# Side-chain swaps in an antibody Fv against a bacterial DUF433 domain-containing protein

Target sequence: MTAELVDAIPLSRDAHGVYRIGGNRVTLDLVVRAFNRGATPEEIAQDFPSLQLPDIYQVIGYYLKHGTELAEYFDRRNREEQQMLEAHREEWSPRGLRERLLARRPNR

Starting Fv: VH: QVQLVQSGAEVKKPGASVKVSCKASGYSITDLYMHWVRQAPGQGLEWIGEFDPEDGETNYNEKFKSKATMTVDTSTNTAYMELSSLRSEDTAVYYCASTFPDLGFGSPLYWGQGTLVTVSS VL: DIQMTQSPSSLSASVGDRVTITCSASSSRGFIYWYQQKPGKAPKLLIYDGDRLLSGVPSRFSGSGSGTDYTFTISSLQPEDIATYYCQQSNDDSFTFGQGTKVEIK

Backbone model:
């Protein structure tokens, strides 16, 4: 009999559709951002003490193999992030005040 | 619109307790981590702790572990922080702040207006 | 425990000047965030993940750096930029603010 080695990738989706690593609060997004900025898995493990180094390597390996599958996930995550940031945007911008004032004028 | 609205200023004597509320609107308090931060007059920002609303876990700055107790009431969409055994050095503005979900521990994005707690004899 | 050393503690510059604030961590851990706080107001997040600008924040603000050393820059100081600026580092078990940098106009 031949037995194959099978390891599950330590990624799970939470109730909001966010991939998290090893059942921890750390997201796939955070690890991939760090990796793409040049961090090694060892440096990532220092940055996130709750993560196990083997899980980081497995997740990065999965990312490198499945870029197309994950591209839609990251696009959705980026849109959600931008929506959250846009809801905050008017706090810093006089444009938001100007737009509200202009909306009250009939010929604009 | 995401808003965090805190309870009003408090004046307390040394040894008393105070409970500061932080009501969230525009989102469910169970969706985002809640942080508490304080700022003594003329001083910098000091992190007190965080609350994970998904599993109820708390993570306190060691300095505040015996001083602060953080809770939430999901039925009123309100977070609370109780400070016990108040001393004059606990005089500060106390902020609640929600963090971005994808960071999990990350950057407080939405801040309450602050609650001044004054401890004086 | 991460210690954050922010420099300078205060500065004074003219309108239009380039302003630079540095933040050094005692070890390479977590991510860096930059906040603006005006007197009597809550802090506002400007930059997350070291260099990512929040939507609606003016492009004259920027962040850079890696490892233990991070820089916050205002490319052309404006009168409305008078504030105290904080760096903050966090990871999955700790949060630490720098002591702040007060920015004033000459």
């Amino acid at each position: 009999m031949t037995a194959e080695l099978v390891d599950a990738i330590p990624l799970s989706r939470d109730a909001h559709g966010v991939y998290r690593i090893g059942g921890n609060r750390v997201t796939l997004d955070l690890v991939v951002r760090a990796f793409n900025r040049g961090a090694t898995p060892e440096e990532i493990a220092q940055d996130f003490p709750s993560l196990q180094l083997p899980d980081i390597y497995q997740v990065i390996g999965y990312y490198l193999k499945h870029g197309t599958e994950l591209a839609e996930y990251f696009d959705r995550r980026n849109r959600e992030e931008q929506q959250m940031l846009e809801a905050h945007r008017e706090e810093w911008s006089p444009r938001g005040l100007r737009e509200r004032l202009l909306a009250r004028r009939p010929n604009r | 619109q995401v808003q965090l609205v805190q309870s009003g200023a408090e004046v307390k004597k040394p040894g008393a307790s105070v409970k500061v509320s932080c009501k969230a609107s525009g989102y469910s308090i169970t969706d985002l981590y809640m942080h508490w931060v304080r700022q003594a007059p003329g001083q910098g920002l000091e992190w007190i702790g965080e609350f994970d609303p998904e599993d109820g876990e708390t993570n306190y700055n060691e300095k505040f572990k015996s001083k602060a107790t953080m809770t939430v009431d999901t039925s009123t969409n309100t977070a609370y922080m109780e400070l016990s055994s108040l001393r004059s050095e606990d005089t500060a503005v106390y902020y609640c702040a929600s963090t971005f979900p994808d960071l999990g521990f990350g950057s407080p994005l939405y801040w309450g207006q602050g609650t001044l707690v004054t401890v004086s004899s | 425990d991460i210690q954050m050393t922010q420099s300078p503690s205060s500065l004074s510059a003219s309108v239009g000047d380039r302003v630079t604030i540095t933040c050094s961590a005692s070890s390479s851990r977590g991510f860096i965030y930059w906040y603006q706080q005006k007197p009597g107001k809550a802090p506002k997040l400007l930059i997350y993940d070291g260099d990512r600008l929040l939507s609606g924040v003016p492009s004259r603000f920027s962040g850079s750096g890696s490892g233990t050393d991070y820089t916050f820059t205002i490319s052309s100081l404006q009168p409305e930029d008078i504030a105290t600026y904080y760096c903050q580092q966090s990871n999955d078990d700790s949060f630490t603010f720098g002591q702040g940098t007060k920015v004033e106009i000459k």

The site combines a loop bearing Arg25 and Val26, a helix bearing Leu30, Arg33 and Arg37, a patch around Asp47 and Phe48, and a helical stretch from Arg77 to His88. Binder residues carry H: (heavy chain) or L: (light chain), target residues have no prefix, and numbering is sequential along each chain. All structures and binding effects are computed, not measured. Each variant is made from, and compared with, the current lead, initially the starting Fv.

## CDR-H3 and the neighbouring loops

Variant 1 combines H:proline 101 to aspartate, H:leucine 103 to phenylalanine, L:serine 28 to glutamate and L:glycine 30 to lysine, which together weaken predicted affinity. In the lead, the backbones of H:Pro101 and L:Gly30 hydrogen-bond to Arg20 and Asp47, respectively. The variant cannot be placed reliably on the target, so contacts do not explain the loss.

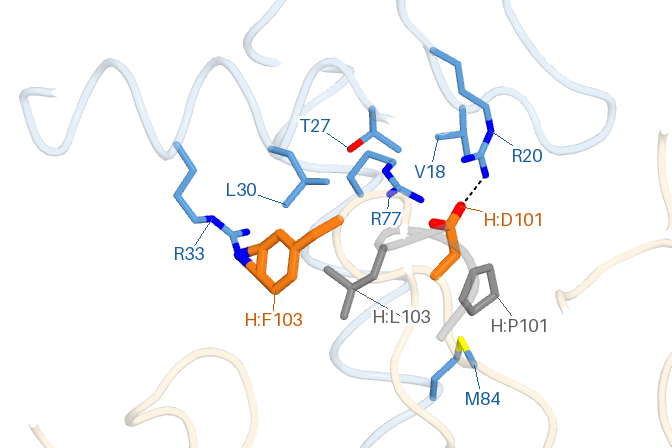
H:leucine 103 to phenylalanine and H:proline 101 to aspartate near Arg20, Arg77 and Met84, with old side chains gray, new ones orange and target residues blue. The close-ups each come from a single predicted structure, whose polar contacts are dashed; a bond that most other predictions lack is treated as absent in the text.

In variant 2, H:phenylalanine 105 to arginine, L:glycine 30 to serine, L:phenylalanine 31 to leucine and L:arginine 52 to tyrosine are predicted to disfavor binding. Both phenylalanines rest against Leu30 and Phe48 in the lead, and an arginine may suit that nonpolar patch poorly. Without a dependable pose this remains conjecture, and the lead stands.

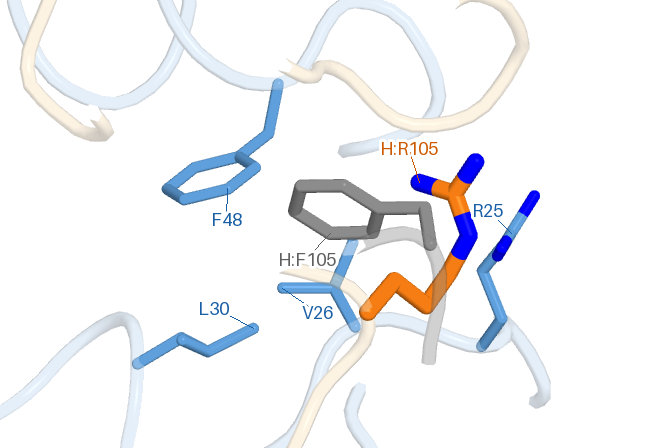
H:phenylalanine 105 to arginine, overlaid on the earlier pose beside Arg25, Val26, Leu30 and Phe48.

When variant 3 applies H:aspartate 31 to glutamate, H:leucine 103 to alanine, L:leucine 54 to threonine and L:serine 55 to lysine, binding is expected to stay about the same. Hydrogen bonds to His16 and Glu86 disappear, as does the packing of L:Val57 against Trp92. However, L:Thr54 still meets Leu85 and L:Lys55 lies against Glu86, suggesting a tolerant region. The swaps are not kept.

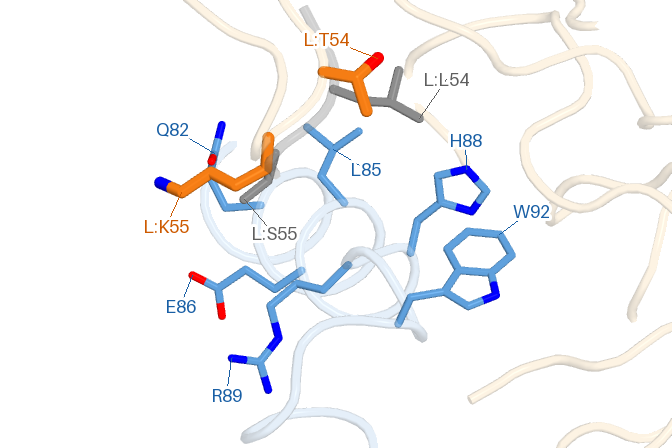
L:serine 55 to lysine and L:leucine 54 to threonine near Leu85, Glu86 and Trp92.

After H:tyrosine 110 to phenylalanine, variant 4 shows roughly the predicted affinity of the current lead, which remains in place. Removing the hydroxyl ends a hydrogen bond to the Met84 backbone, and packing against that residue also goes, while the ring stays on His88. The hydroxyl appears dispensable.

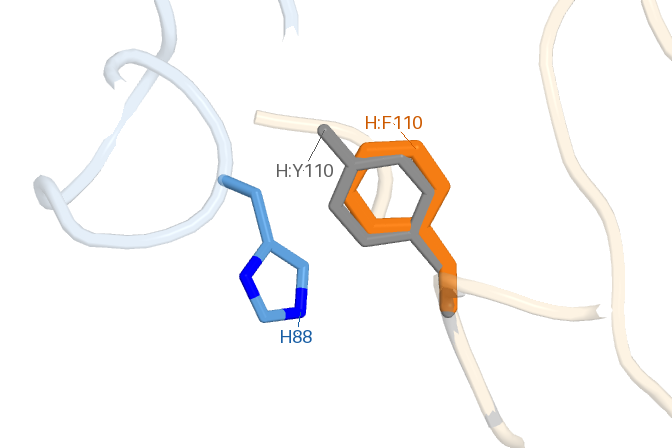
H:tyrosine 110 to phenylalanine beside His88, with the old binder overlaid on the new pose.

Variant 5, carrying H:aspartate 52 to tyrosine, H:glycine 104 to histidine, H:phenylalanine 105 to tryptophan and L:glycine 30 to serine, is predicted to bind far more tightly and becomes the current lead. Where glycine made no lasting contact, H:His104 fits against Asp29, Leu30, Arg33 and Glu81, hydrogen-bonding to Glu81 through both side chain and backbone. Its polar ring plausibly suits this mixture of charged and nonpolar groups.

H:Trp105 lies against Leu85, away from the patch its predecessor covered. L:Ser30 adds a side-chain hydrogen bond to Asp47, which also gains a salt bridge from L:Arg29, while H:Tyr52 has no stable contact. No single swap can be given the credit.

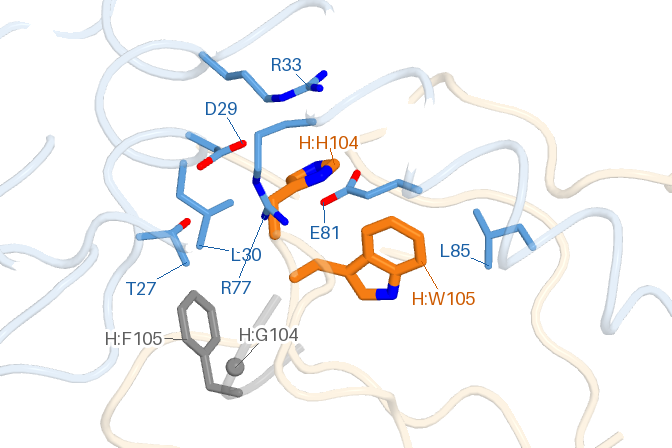
H:glycine 104 to histidine and H:phenylalanine 105 to tryptophan near Leu30, Arg33, Glu81 and Leu85, with the old binder overlaid on the new pose.

## Aromatic positions around the site

As for variant 6, with H:tyrosine 33 to lysine, H:tyrosine 52 to histidine, H:tyrosine 110 to phenylalanine and L:tyrosine 48 to phenylalanine, modelled binding is essentially unaffected. Arg25 loses H:Tyr33 but gains H:His52, and its salt bridge passes from H:Glu50 to H:Asp55. L:Phe48 trades a hydrogen bond to Gln82 for packing against Leu85. These exchanges may cancel, and the lead is unchanged.

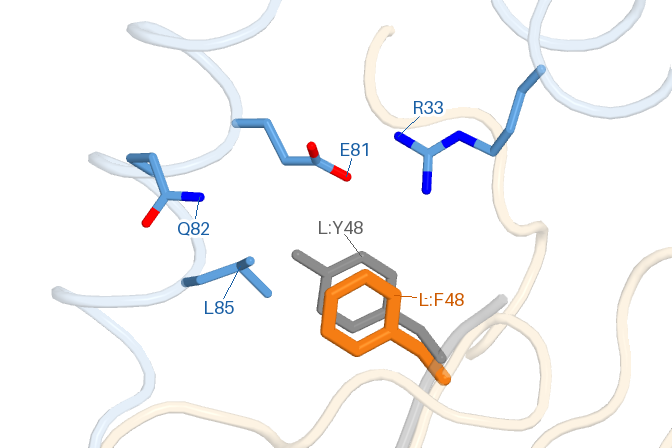
L:tyrosine 48 to phenylalanine near Arg33, Glu81, Gln82 and Leu85.

Variant 7 pairs L:phenylalanine 31 to aspartate with L:leucine 54 to phenylalanine, leaving predicted affinity about as it is. The smaller L:Asp31 keeps Leu30 but no longer packs against Arg33 or Ala34, whereas L:Phe54 reaches beyond Leu85 to Arg89 and Glu90. One change may offset the other, and neither is carried forward.

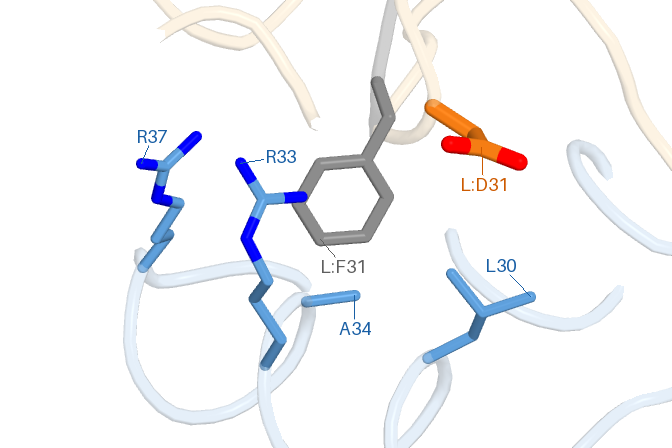
L:phenylalanine 31 to aspartate beside Leu30, Arg33, Ala34 and Arg37.

## The charged surface around Arg33, Asp47 and Glu81

In variant 8, H:leucine 103 to proline, L:arginine 29 to phenylalanine, L:serine 30 to tyrosine and L:asparagine 91 to aspartate strongly disfavor predicted binding and are discarded. In the lead, all three light-chain residues engage Asp47, and H:Leu103 lies against Glu81 and Met84. Removing Asp47's partners while placing another carboxylate nearby is a plausible cause, although no trustworthy pose is available to support it.

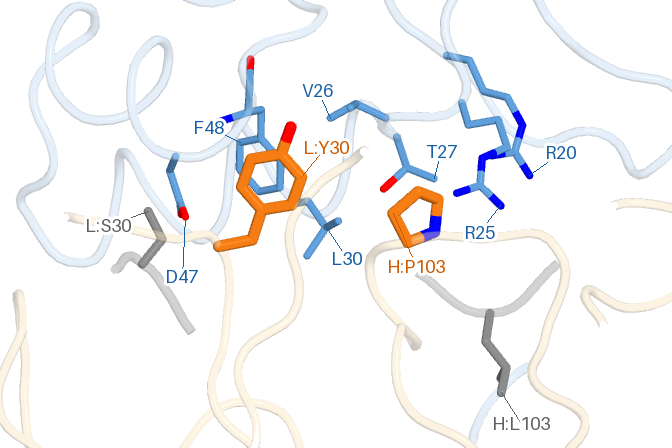
L:serine 30 to tyrosine and H:leucine 103 to proline, overlaid on the earlier pose near Arg20, Leu30, Asp47 and Phe48.

When variant 9 applies L:aspartate 49 to proline and L:aspartate 51 to serine, binding is expected to weaken. L:Asp49 forms a salt bridge with Arg33 and a backbone hydrogen bond with Arg37. Proline makes neither and only grazes Arg37, while L:Ser51 has no persistent contact. This basic helix face probably prefers acidic partners, and the lead keeps both aspartates.

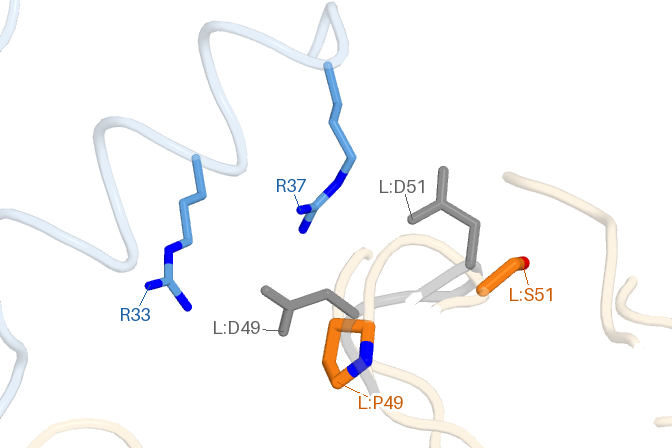
L:aspartate 49 to proline and L:aspartate 51 to serine opposite Arg33 and Arg37.

After H:proline 101 to glutamine and L:arginine 52 to glutamate, variant 10 shows a gain in predicted affinity and becomes the current lead. H:Gln101 preserves the backbone hydrogen bond to Arg20 and adds contact with His16. L:Glu52 replaces a positive charge close to Arg33 with a salt bridge to it. The charge reversal is an attractive explanation, but this variant does not separate the two swaps.

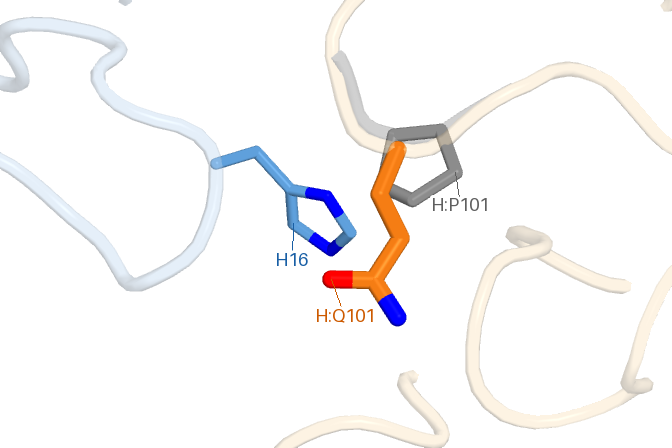
H:proline 101 to glutamine beside His16.

Variant 11, with L:arginine 29 to leucine alone, is predicted to bind far less tightly than the current lead. The arginine forms a salt bridge with Asp47 and a hydrogen bond to the Gln46 backbone. Leucine can provide neither and scarcely reaches Asp47. These polar contacts therefore appear to be a major anchor, and the arginine stays.

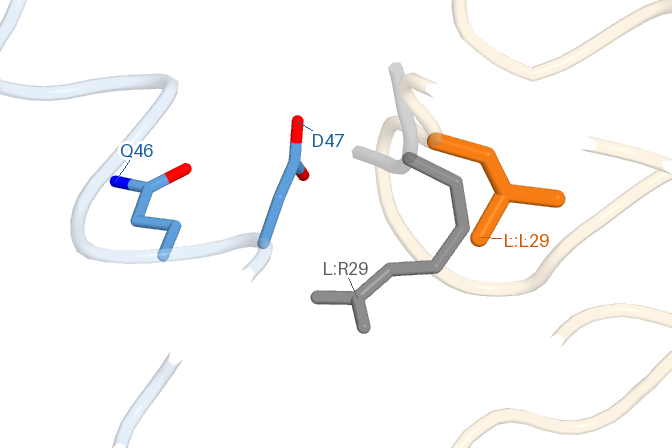
L:arginine 29 to leucine beside Gln46 and Asp47.

As for variant 12, with H:leucine 103 to arginine and H:leucine 109 to arginine, modelled binding suffers greatly. H:Arg103 gains a salt bridge with Glu81 but loses Met84, and H:Arg109 gives up close packing against Leu85 and His88 and a backbone hydrogen bond to the latter. The binder also shifts on the target. New charge pairs apparently cannot make up for the disturbed fit along this helix, and both leucines remain.

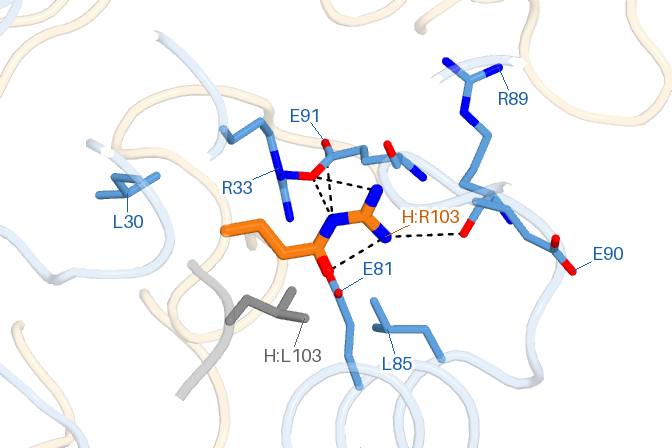
H:leucine 103 to arginine near Leu30, Arg33, Glu81 and Leu85.

## CDR-L3, CDR-H3 and their surroundings

Variant 13 changes L:aspartate 92 to tyrosine, which improves predicted affinity and makes it the current lead. The aspartate touches Val26 and Phe48 and hydrogen-bonds to Ser50, whereas the tyrosine lies across Arg25, Val26 and Leu30. Covering this partly nonpolar surface with a ring seems to be worth more than the lost hydrogen bonds.

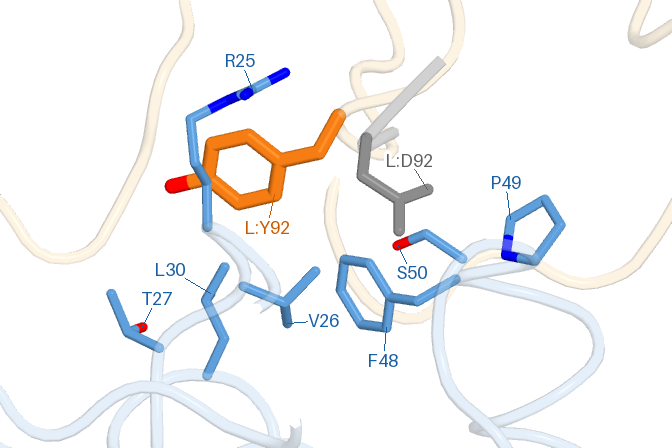
L:aspartate 92 to tyrosine among Arg25, Val26, Leu30, Phe48 and Ser50.

In variant 14, H:glutamine 101 to proline has an essentially neutral influence on predicted binding, and the lead retains glutamine. Both residues bond to Arg20 through the backbone, which may explain their equivalence. This reversion points indirectly to L:Glu52 as the source of the gain in variant 10.

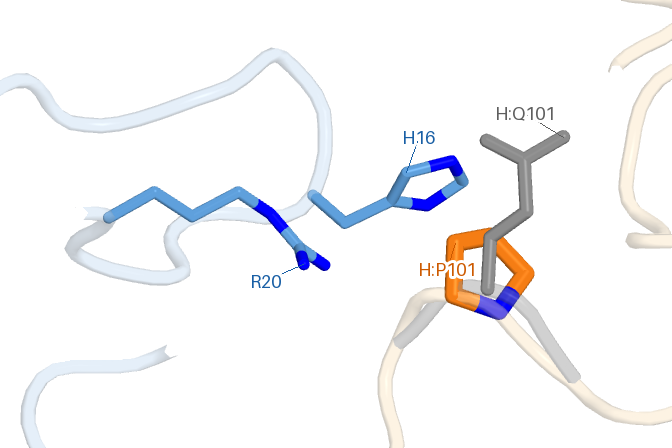
H:glutamine 101 to proline near His16 and Arg20.

When variant 15 applies H:phenylalanine 100 to tyrosine, H:tyrosine 110 to serine, L:aspartate 51 to tyrosine and L:tyrosine 92 to phenylalanine, binding is expected to remain much the same. Both new heavy-chain hydroxyls hydrogen-bond to His88, and L:Tyr51 exchanges a salt bridge with Arg37 for packing. L:Phe92 still covers Arg25, Val26 and Leu30, suggesting that the ring matters more there than the hydroxyl. The lead is unchanged.

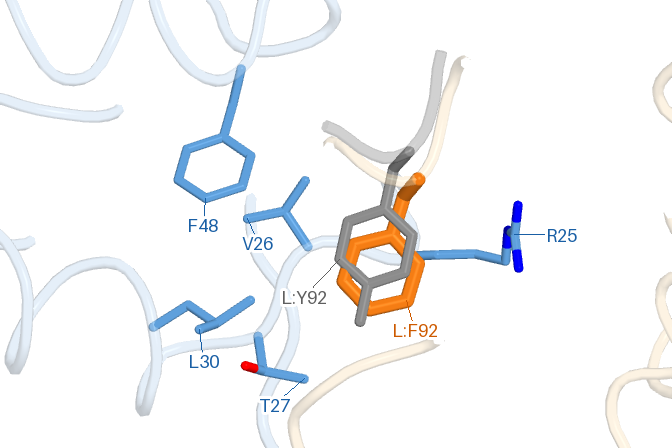
L:tyrosine 92 to phenylalanine beside Arg25, Val26 and Leu30.

After H:tyrosine 52 to aspartate, H:aspartate 102 to asparagine, L:serine 30 to alanine and L:aspartate 49 to methionine, variant 16 shows a loss in predicted affinity and is set aside. H:Asp52 loses contact with Arg25, and L:Ala30 lacks the hydroxyl that bonds to Asp47. L:Met49 touches Leu30 and Arg33 but forfeits the polar bonds to Arg33 and Arg37. H:Asn102 keeps its backbone bond to Arg77 while trading His16 for Met84. The lost polar contacts probably contribute, though no swap is isolated.

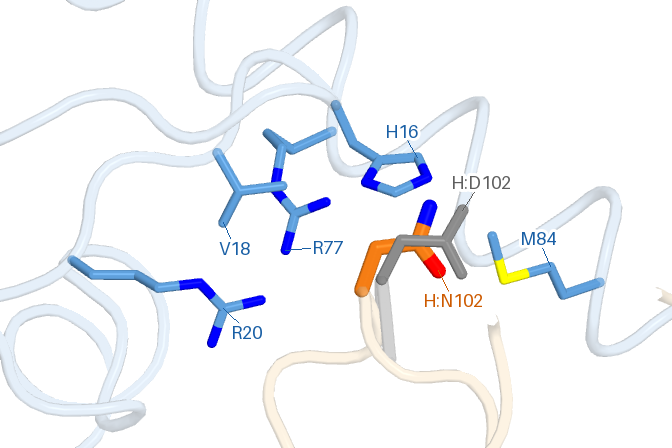
H:aspartate 102 to asparagine near His16, Arg77 and Met84.

## The interface as a whole

Variant 13 is the best design overall and is predicted to bind far more tightly than the starting Fv, with a confidently modelled interface. It carries H:Tyr52, H:Gln101, H:His104, H:Trp105, L:Ser30, L:Glu52 and L:Tyr92.

Final Fv: VH: QVQLVQSGAEVKKPGASVKVSCKASGYSITDLYMHWVRQAPGQGLEWIGEFYPEDGETNYNEKFKSKATMTVDTSTNTAYMELSSLRSEDTAVYYCASTFQDLHWGSPLYWGQGTLVTVSS VL: DIQMTQSPSSLSASVGDRVTITCSASSSRSFIYWYQQKPGKAPKLLIYDGDELLSGVPSRFSGSGSGTDYTFTISSLQPEDIATYYCQQSNYDSFTFGQGTKVEIK

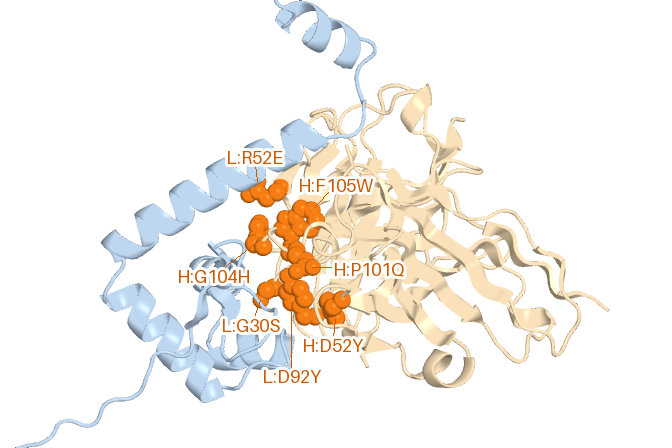
The final complex, with the target pale blue, the binder pale orange and side chains that differ from the start as orange spheres.

The predictions most clearly favor an arginine at L:29 to pair with Asp47 and an aromatic ring at L:92 to cover Arg25, Val26 and Leu30, each supported by a single swap. Grouped swaps support a polar ring at H:104 between Leu30 and Glu81, a large aromatic at H:105 against Leu85, and a small hydrogen-bond donor at L:30 beside Asp47. They also favor acidic residues at L:49 and L:52 near Arg33, although the L:Glu52 salt bridge is not among the final model's steady contacts.

Positions H:110, L:54 and L:55 appear more permissive, and H:101 accepts proline or glutamine. The predictions argue against stripping Asp47 of its polar partners, removing the carboxylate at L:49, or putting arginines in place of both CDR-H3 leucines along the helix that bears Met84 and Leu85.